# Designing a minibinder for a Leminorella Sel1 repeat protein

The binder covers a largely helical surface of a Sel1 repeat family protein from Leminorella, where hydrophobic patches lie between an arginine on one side and a pair of glutamates on the other. The 89-residue minibinder lays a helix across this surface, and one of its strands starts out paired with the target's N-terminal segment. Every structure and binding outcome described here is computed rather than measured.

Target sequence: MFNVRILSASFLFLFSMHVWPQPLSMDVQLSQMSSQELSALARAGNAEAQYYLGRSAHIAGDNAVAKMWLEAAAKKNNVSAMLLLSDSAYSLTSKDKHRWYEKIAELGDAQGMLFNAMQYEEDGDYRQAYVWYVLTNRVLSEKLTLCKWDAPECYDPTHQGMMEKLSMRLNTEERKAAQVEADVLYRGIFNK

Starting binder: RRRRFRVLRIRPEYESDDRQTYYVRLEDDDGHVYRVRVTVSYDSDDDEYFAELEADDDDDGDEVDELFDFVWDLFWFLLMIFRHWRRRR

Here is the predicted structure of the unmutated complex.
Amino acid sequence: MFNVRILSASFLFLFSMHVWPQPLSMDVQLSQMSSQELSALARAGNAEAQYYLGRSAHIAGDNAVAKMWLEAAAKKNNVSAMLLLSDSAYSLTSKDKHRWYEKIAELGDAQGMLFNAMQYEEDGDYRQAYVWYVLTNRVLSEKLTLCKWDAPECYDPTHQGMMEKLSMRLNTEERKAAQVEADVLYRGIFNK
Amino acid sequence: RRRRFRVLRIRPEYESDDRQTYYVRLEDDDGHVYRVRVTVSYDSDDDEYFAELEADDDDDGDEVDELFDFVWDLFWFLLMIFRHWRRRR
Repeated sequence: MFNVRILSASFLFLFSMHVWPQPLSMDVQLSQMSSQELSALARAGNAEAQYYLGRSAHIAGDNAVAKMWLEAAAKKNNVSAMLLLSDSAYSLTSKDKHRWYEKIAELGDAQGMLFNAMQYEEDGDYRQAYVWYVLTNRVLSEKLTLCKWDAPECYDPTHQGMMEKLSMRLNTEERKAAQVEADVLYRGIFNK
Repeated sequence: RRRRFRVLRIRPEYESDDRQTYYVRLEDDDGHVYRVRVTVSYDSDDDEYFAELEADDDDDGDEVDELFDFVWDLFWFLLMIFRHWRRRR
């Protein structure tokens, strides 16, 4: 079971997370938005509000409420909700996880591409994992400038070692075919 | 849609098989830059993963509450990647 806790490096930060309301532009808006206001927005179909309610329920351990709001937000293409639904708390099958990740990828979002690659690796489909890692690296390298956004050297969540290990499971012809397949995926996503 | 933080840079620093630190530079919609350090770790005794945040600079860290909604997503994202990496070693 995967458990996530948010811990401060300092004792004061942990206390501040529970009673930490310092008003800044973002804090002022959050402190002015009651749970009743968030619920009204979510019931009205606001996907961001649906995501925040779903995430809050997830953090609190109320997985039934979390799943309900996360699915509502995900149906409206909220990427964070689609990603969080893949958490082990929701017991999605590999097929369902691939379906969500591919929807995210079709929006051009590299997070879906990366998670799809990792899921193929967990499935033992190392050829498809390599295809999706190649796609991810291409998109990250093309969408970033000067470490402004997720530059490859500034944002390497796959670690070069993971791709290196995968490449050792494939011969040269399989790696070449995977490069071609990744290029087909890329063109299908971005050249429409 | 409300103000968002976007990741300018994540620089990993390997510490051990059970611990990784990420130096993260964030920018809000007003162009303010925040420098934070996210440490992800695995406790084998409890079979649990943890993430913790430190502001890397007091001036840049004053807005930790505004970062909470984004920082949690960043924590989850980094923890999922760290767990995958550890399980595939």

Each candidate makes one swap in the parent, the best binder so far, and the swap is carried forward only if it improves the prediction.

## 1. Asp65→Lys

In the presence of Asp65→Lys, predicted binding appears unaffected. Neither side chain makes a lasting target contact from this helix position, which may explain why reversing the charge is tolerated. The parent keeps Asp65.

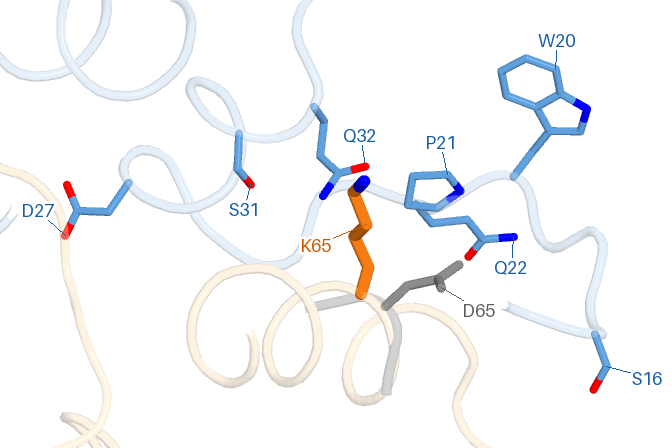
Asp65→Lys, with the old side chain in gray, the new one in orange and target residues, including Trp20, Gln22 and Asp27, in blue. Each close-up shows one of several predicted models, with close polar atoms joined by dashes; some don't hold up in repeat predictions, and the text doesn't count them.

## 2. Glu52→Gly

Once Glu52→Gly is made, the modelled interaction is preserved. Neither residue engages the target consistently from the binder's fourth strand, so removing the side chain probably costs the interface little. Glu52 stays.

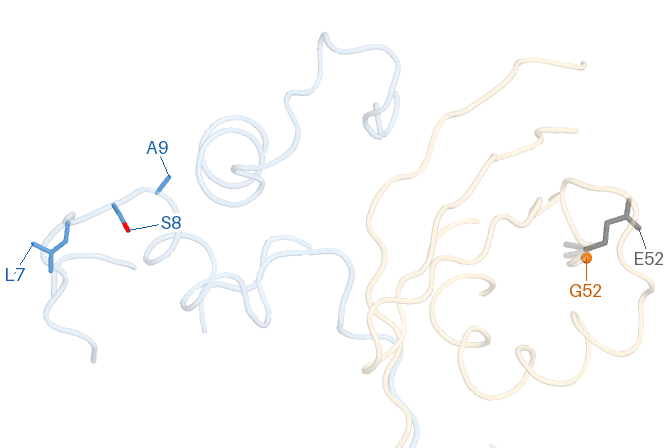
Glu52→Gly with target Leu7, Ser8 and Ala9.

## 3. Arg88→His

Binding after Arg88→His is predicted to be stronger. Near the end of the binder helix, arginine rests against target Glu121, whereas histidine meets both Glu121 and Glu122 and hydrogen-bonds to the latter.

The pose also shifts: binder Arg87 forms a salt bridge with target Glu122, and binder Val7 replaces Arg6 against target Trp149. A compact hydrogen-bonding residue may fit this acidic patch better while its neighbor supplies the positive charge. This candidate becomes the parent.

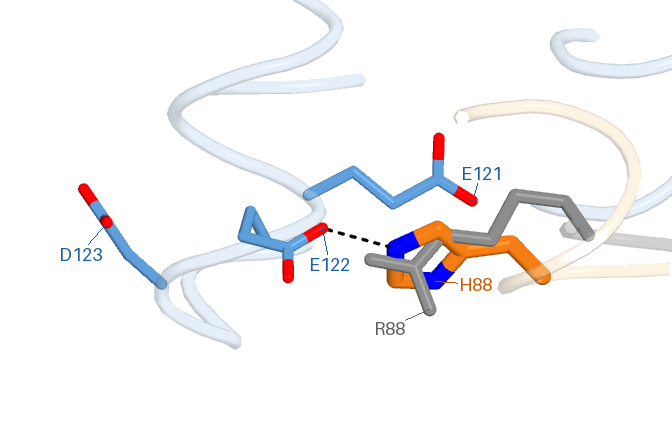
Arg88→His with target Glu121, Glu122 and Asp123.

## 4. Glu52→Gln

With Glu52→Gln present, computed binding appears unchanged. Like the glutamate, the neutral amide finds no regular partner. Binder Phe50 and Phe75 pick up target Leu7 and Ile6, respectively, without evident benefit, and the swap is dropped.

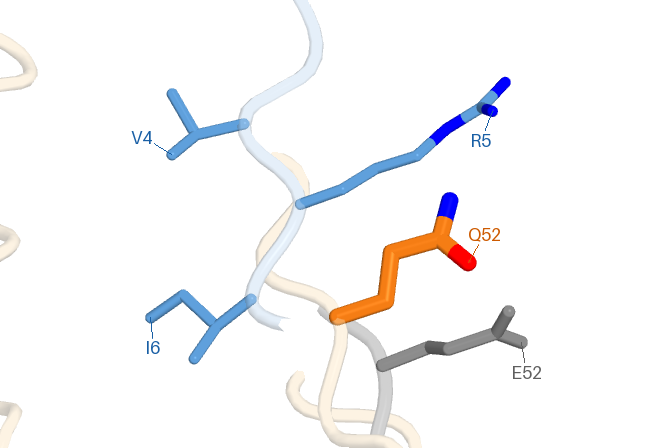
Glu52→Gln with target Val4, Arg5 and Ile6.

## 5. Ile81→Val

Once Ile81→Val is made, the predicted interaction matches the parent's. Isoleucine reaches from the helix to target Leu114, Met118, Asp156 and Thr158, while the shorter valine retains only Met118. Binder Phe77 moves against target Leu114 and may make up the loss. Ile81 is retained.

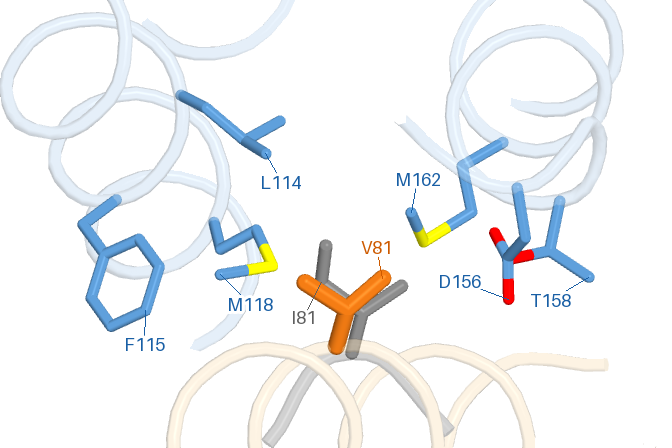
Ile81→Val, with the old binder overlaid on the new pose, near target Leu114, Met118, Asp156 and Thr158.

## 6. Asp69→His

Binding after Asp69→His is expected to be about the same. This helix position keeps its backbone hydrogen bond with target Arg55, and histidine adds another hydrogen bond to that residue. Losing a negative charge beside the arginine may offset the addition. The parent keeps Asp69.

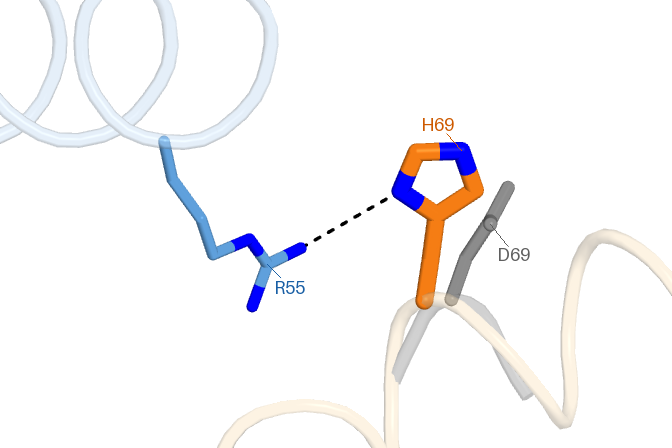
Asp69→His with target Arg55.

## 7. Arg9→Ser

In the presence of Arg9→Ser, modelled binding appears unaffected. Arginine on the first strand lies against target Glu153, whereas serine only grazes Asp150 and Cys154. New contacts from binder Val64 and Phe68 to the target's N-terminal segment may compensate. The swap is not kept.

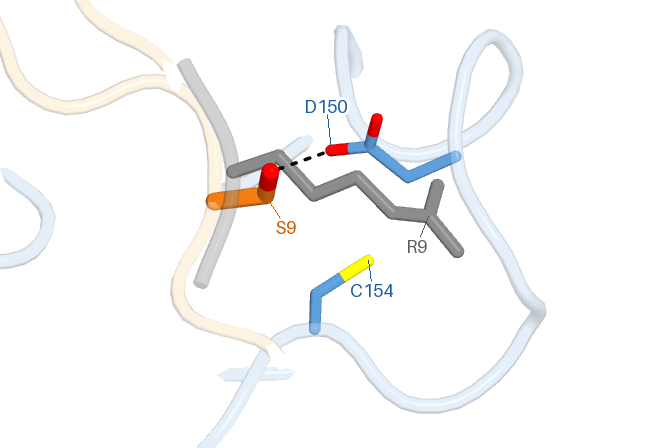
Arg9→Ser, with the old binder overlaid on the new pose, near target Asp150 and Cys154.

## 8. Asp29→Arg

Once Asp29→Arg is made, the computed interaction holds level. This loop residue brushes target Val28 as aspartate and Leu24 as arginine, and neither hydrophobic neighbor offers a charge to pair with. Asp29 stays.

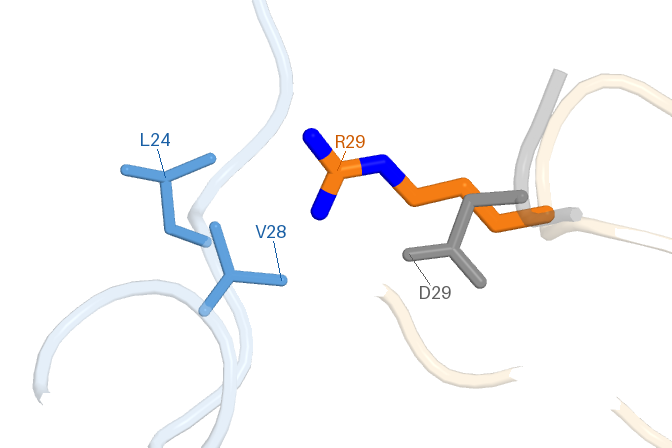
Asp29→Arg, with the old binder overlaid on the new pose, near target Leu24 and Val28.

## 9. Arg2→Lys

Predicted binding after Arg2→Lys is essentially the same. The loop arginine touches target Ser31 but also sits near the positive charge of target Arg55, while lysine has no persistent contact. Lost packing and reduced repulsion may cancel. The parent is unchanged.

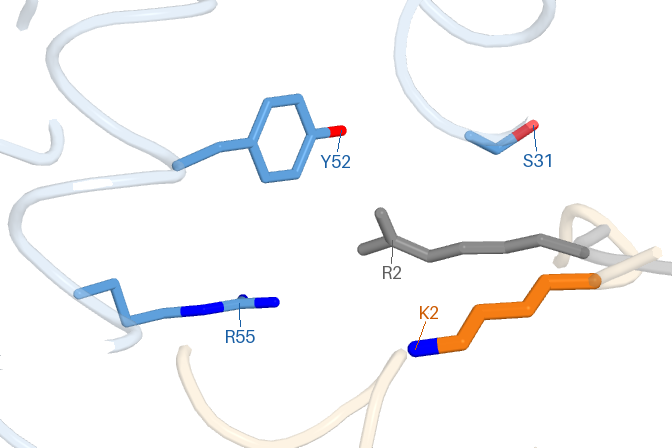
Arg2→Lys with target Ser31, Tyr52 and Arg55.

## 10. Trp72→Leu

In the presence of Trp72→Leu, predicted binding appears diminished. From the binder helix, tryptophan spans target Arg55, His58, Ile59 and Leu84, but leucine reaches only Arg55. In the shifted pose, binder Trp76 also loses its packing against target Asp87, and binder Val7 leaves target Trp149.

Leucine is hydrophobic too, so the likely missing feature is the broad indole ring, which can bridge separate parts of the helical surface. The parent keeps Trp72.

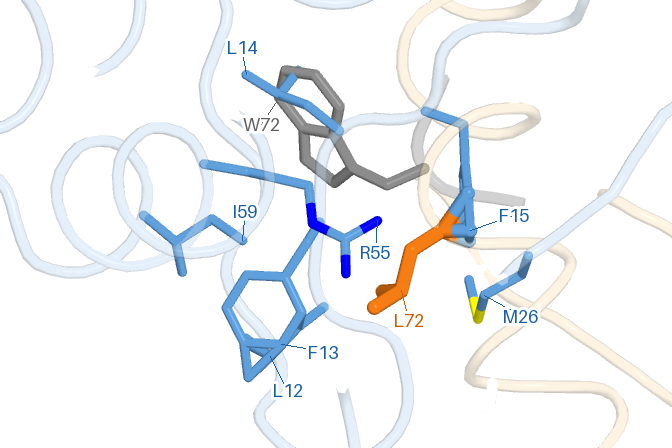
Trp72→Leu with target residues including Phe13, Met26, Arg55 and Ile59.

## 11. Leu8→Thr

Once Leu8→Thr is made, the modelled interaction is preserved. Leucine on the first strand only skims target Ala151 and Glu153, so little seems lost when threonine fails to engage them. A new salt bridge from binder Glu52 to target Arg5 brings no net gain, and Leu8 stays.

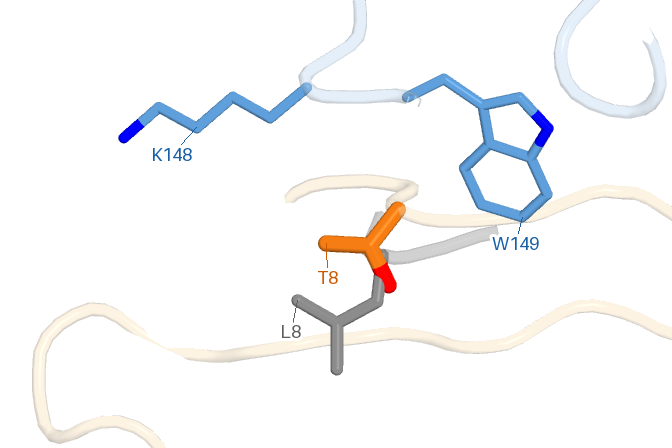
Leu8→Thr, with the old binder overlaid on the new pose, near target Lys148 and Trp149.

## 12. Met80→Thr

Binding after Met80→Thr is computed to be about the same. Both residues sit against target Phe115, suggesting that this helix position can maintain the contact without a long side chain. The swap is set aside.

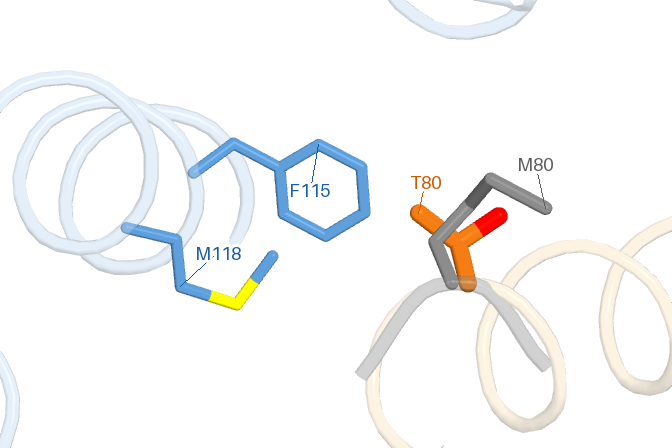
Met80→Thr, with the old binder overlaid on the new pose, near target Phe115 and Met118.

## 13. Asp29→Glu

With Asp29→Glu present, predicted binding appears unaltered. The longer acid gives up a glancing contact with target Val28 and settles on no replacement. Taken with the arginine variant, this suggests that neither length nor charge matters much in this loop position. Asp29 remains.

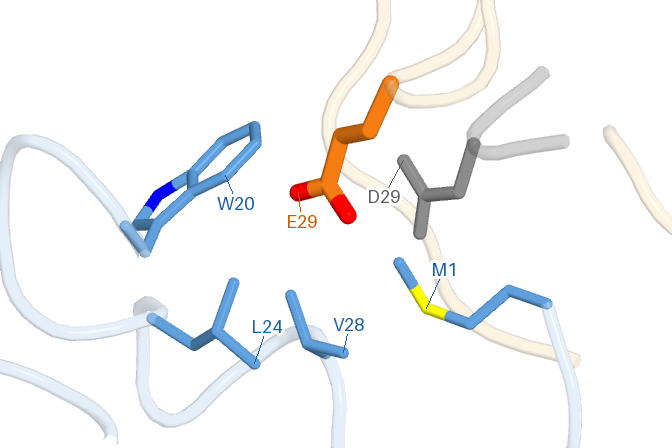
Asp29→Glu with target Met1, Trp20, Leu24 and Val28.

## 14. His88→Asn

Once His88→Asn is made, the interaction is expected to match the parent's. Asparagine no longer packs against target Glu122, but it still hydrogen-bonds to it and touches Glu121. That bond, which arginine lacks here, may matter more than the histidine ring. The parent keeps His88.

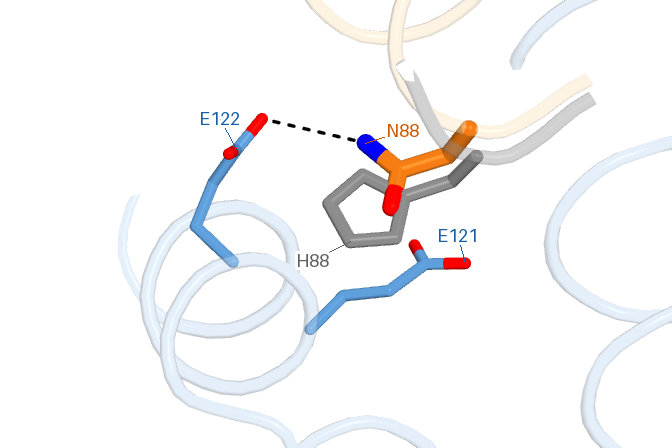
His88→Asn with target Glu121 and Glu122.

## 15. Leu74→Phe

Modelled binding after Leu74→Phe is much the same. Either helix side chain leans on target Trp149, and the aromatic ring finds no additional partner. Binder Asp73 meanwhile loses its packing against target Tyr51. Leu74 stays.

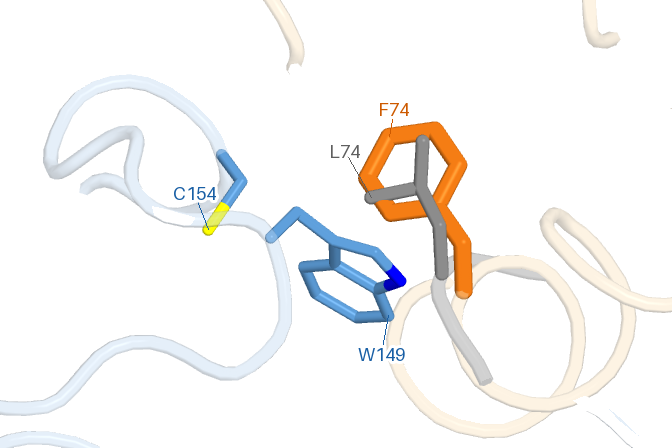
Leu74→Phe, with the old binder overlaid on the new pose, near target Trp149 and Cys154.

## 16. Phe75→Met

In the presence of Phe75→Met, predicted binding appears enhanced. Neither the parent's phenylalanine nor the methionine holds a consistent target contact, so direct contacts at this helix position do not explain the gain.

As the pose shifts, binder Glu54 meets target Met1 and binder Val64 meets target Phe2. The more flexible methionine may help the target's N-terminal segment settle, though other candidates gain contacts there without improving. This candidate becomes the parent.

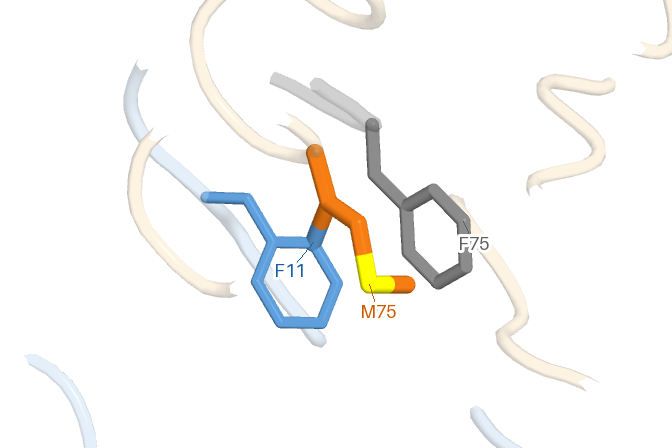
Phe75→Met with target Phe11.

## 17. Arg83→Lys

Once Arg83→Lys is made, the computed interaction is maintained. The swap conserves a positive charge on the helix, and neither residue engages the target reliably. Arg83 is retained.

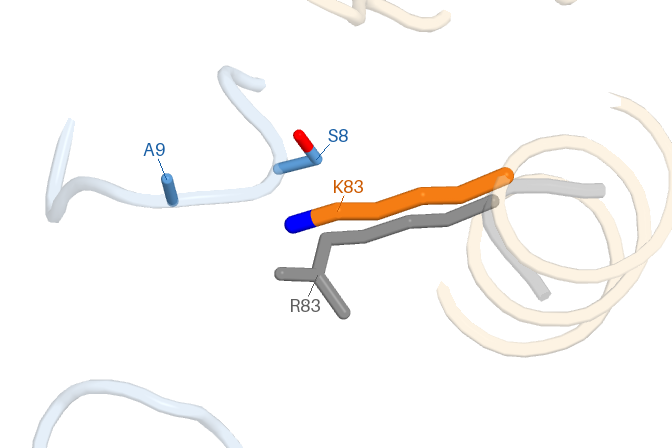
Arg83→Lys with target Ser8 and Ala9.

## The resulting design

The best design carries Phe75→Met/Arg88→His and is predicted to bind far better than the starting binder, with a confidently modelled interface.

Final binder: RRRRFRVLRIRPEYESDDRQTYYVRLEDDDGHVYRVRVTVSYDSDDDEYFAELEADDDDDGDEVDELFDFVWDLMWFLLMIFRHWRRHR

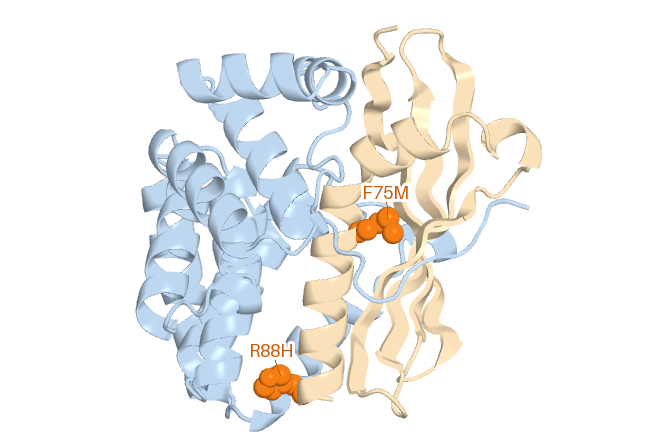
The final complex, with the target in pale blue, the binder in pale orange and the side chains of Phe75→Met/Arg88→His as orange spheres.

## What this target wants from a binder

The predictions favor a helix that presents large hydrophobic side chains to the target's helices. The clearest case is binder Trp72, which covers target Phe11, Arg55, His58, Ile59 and Leu84 in the final model. Binder Trp76, Phe77 and Trp85 extend this face over target Leu83, Leu114, Phe115 and Met162, although no swap tests them. Binder positions 80 and 81 each tolerate a smaller residue.

Polar contacts flank this face. Binder Asp69 and Asp73 pair with target Arg55, though position 69 also accepts histidine. At the other end, binder His84, Arg87 and His88 engage the acidic patch at target Glu121 and Glu122. The models favor a compact hydrogen-bond donor, histidine or asparagine, at binder position 88, and for less clear reasons methionine over phenylalanine at 75.

The predictions argue against shrinking binder Trp72 to leucine or keeping arginine at 88, and they show no benefit from the swaps tried in the binder's loops and strands.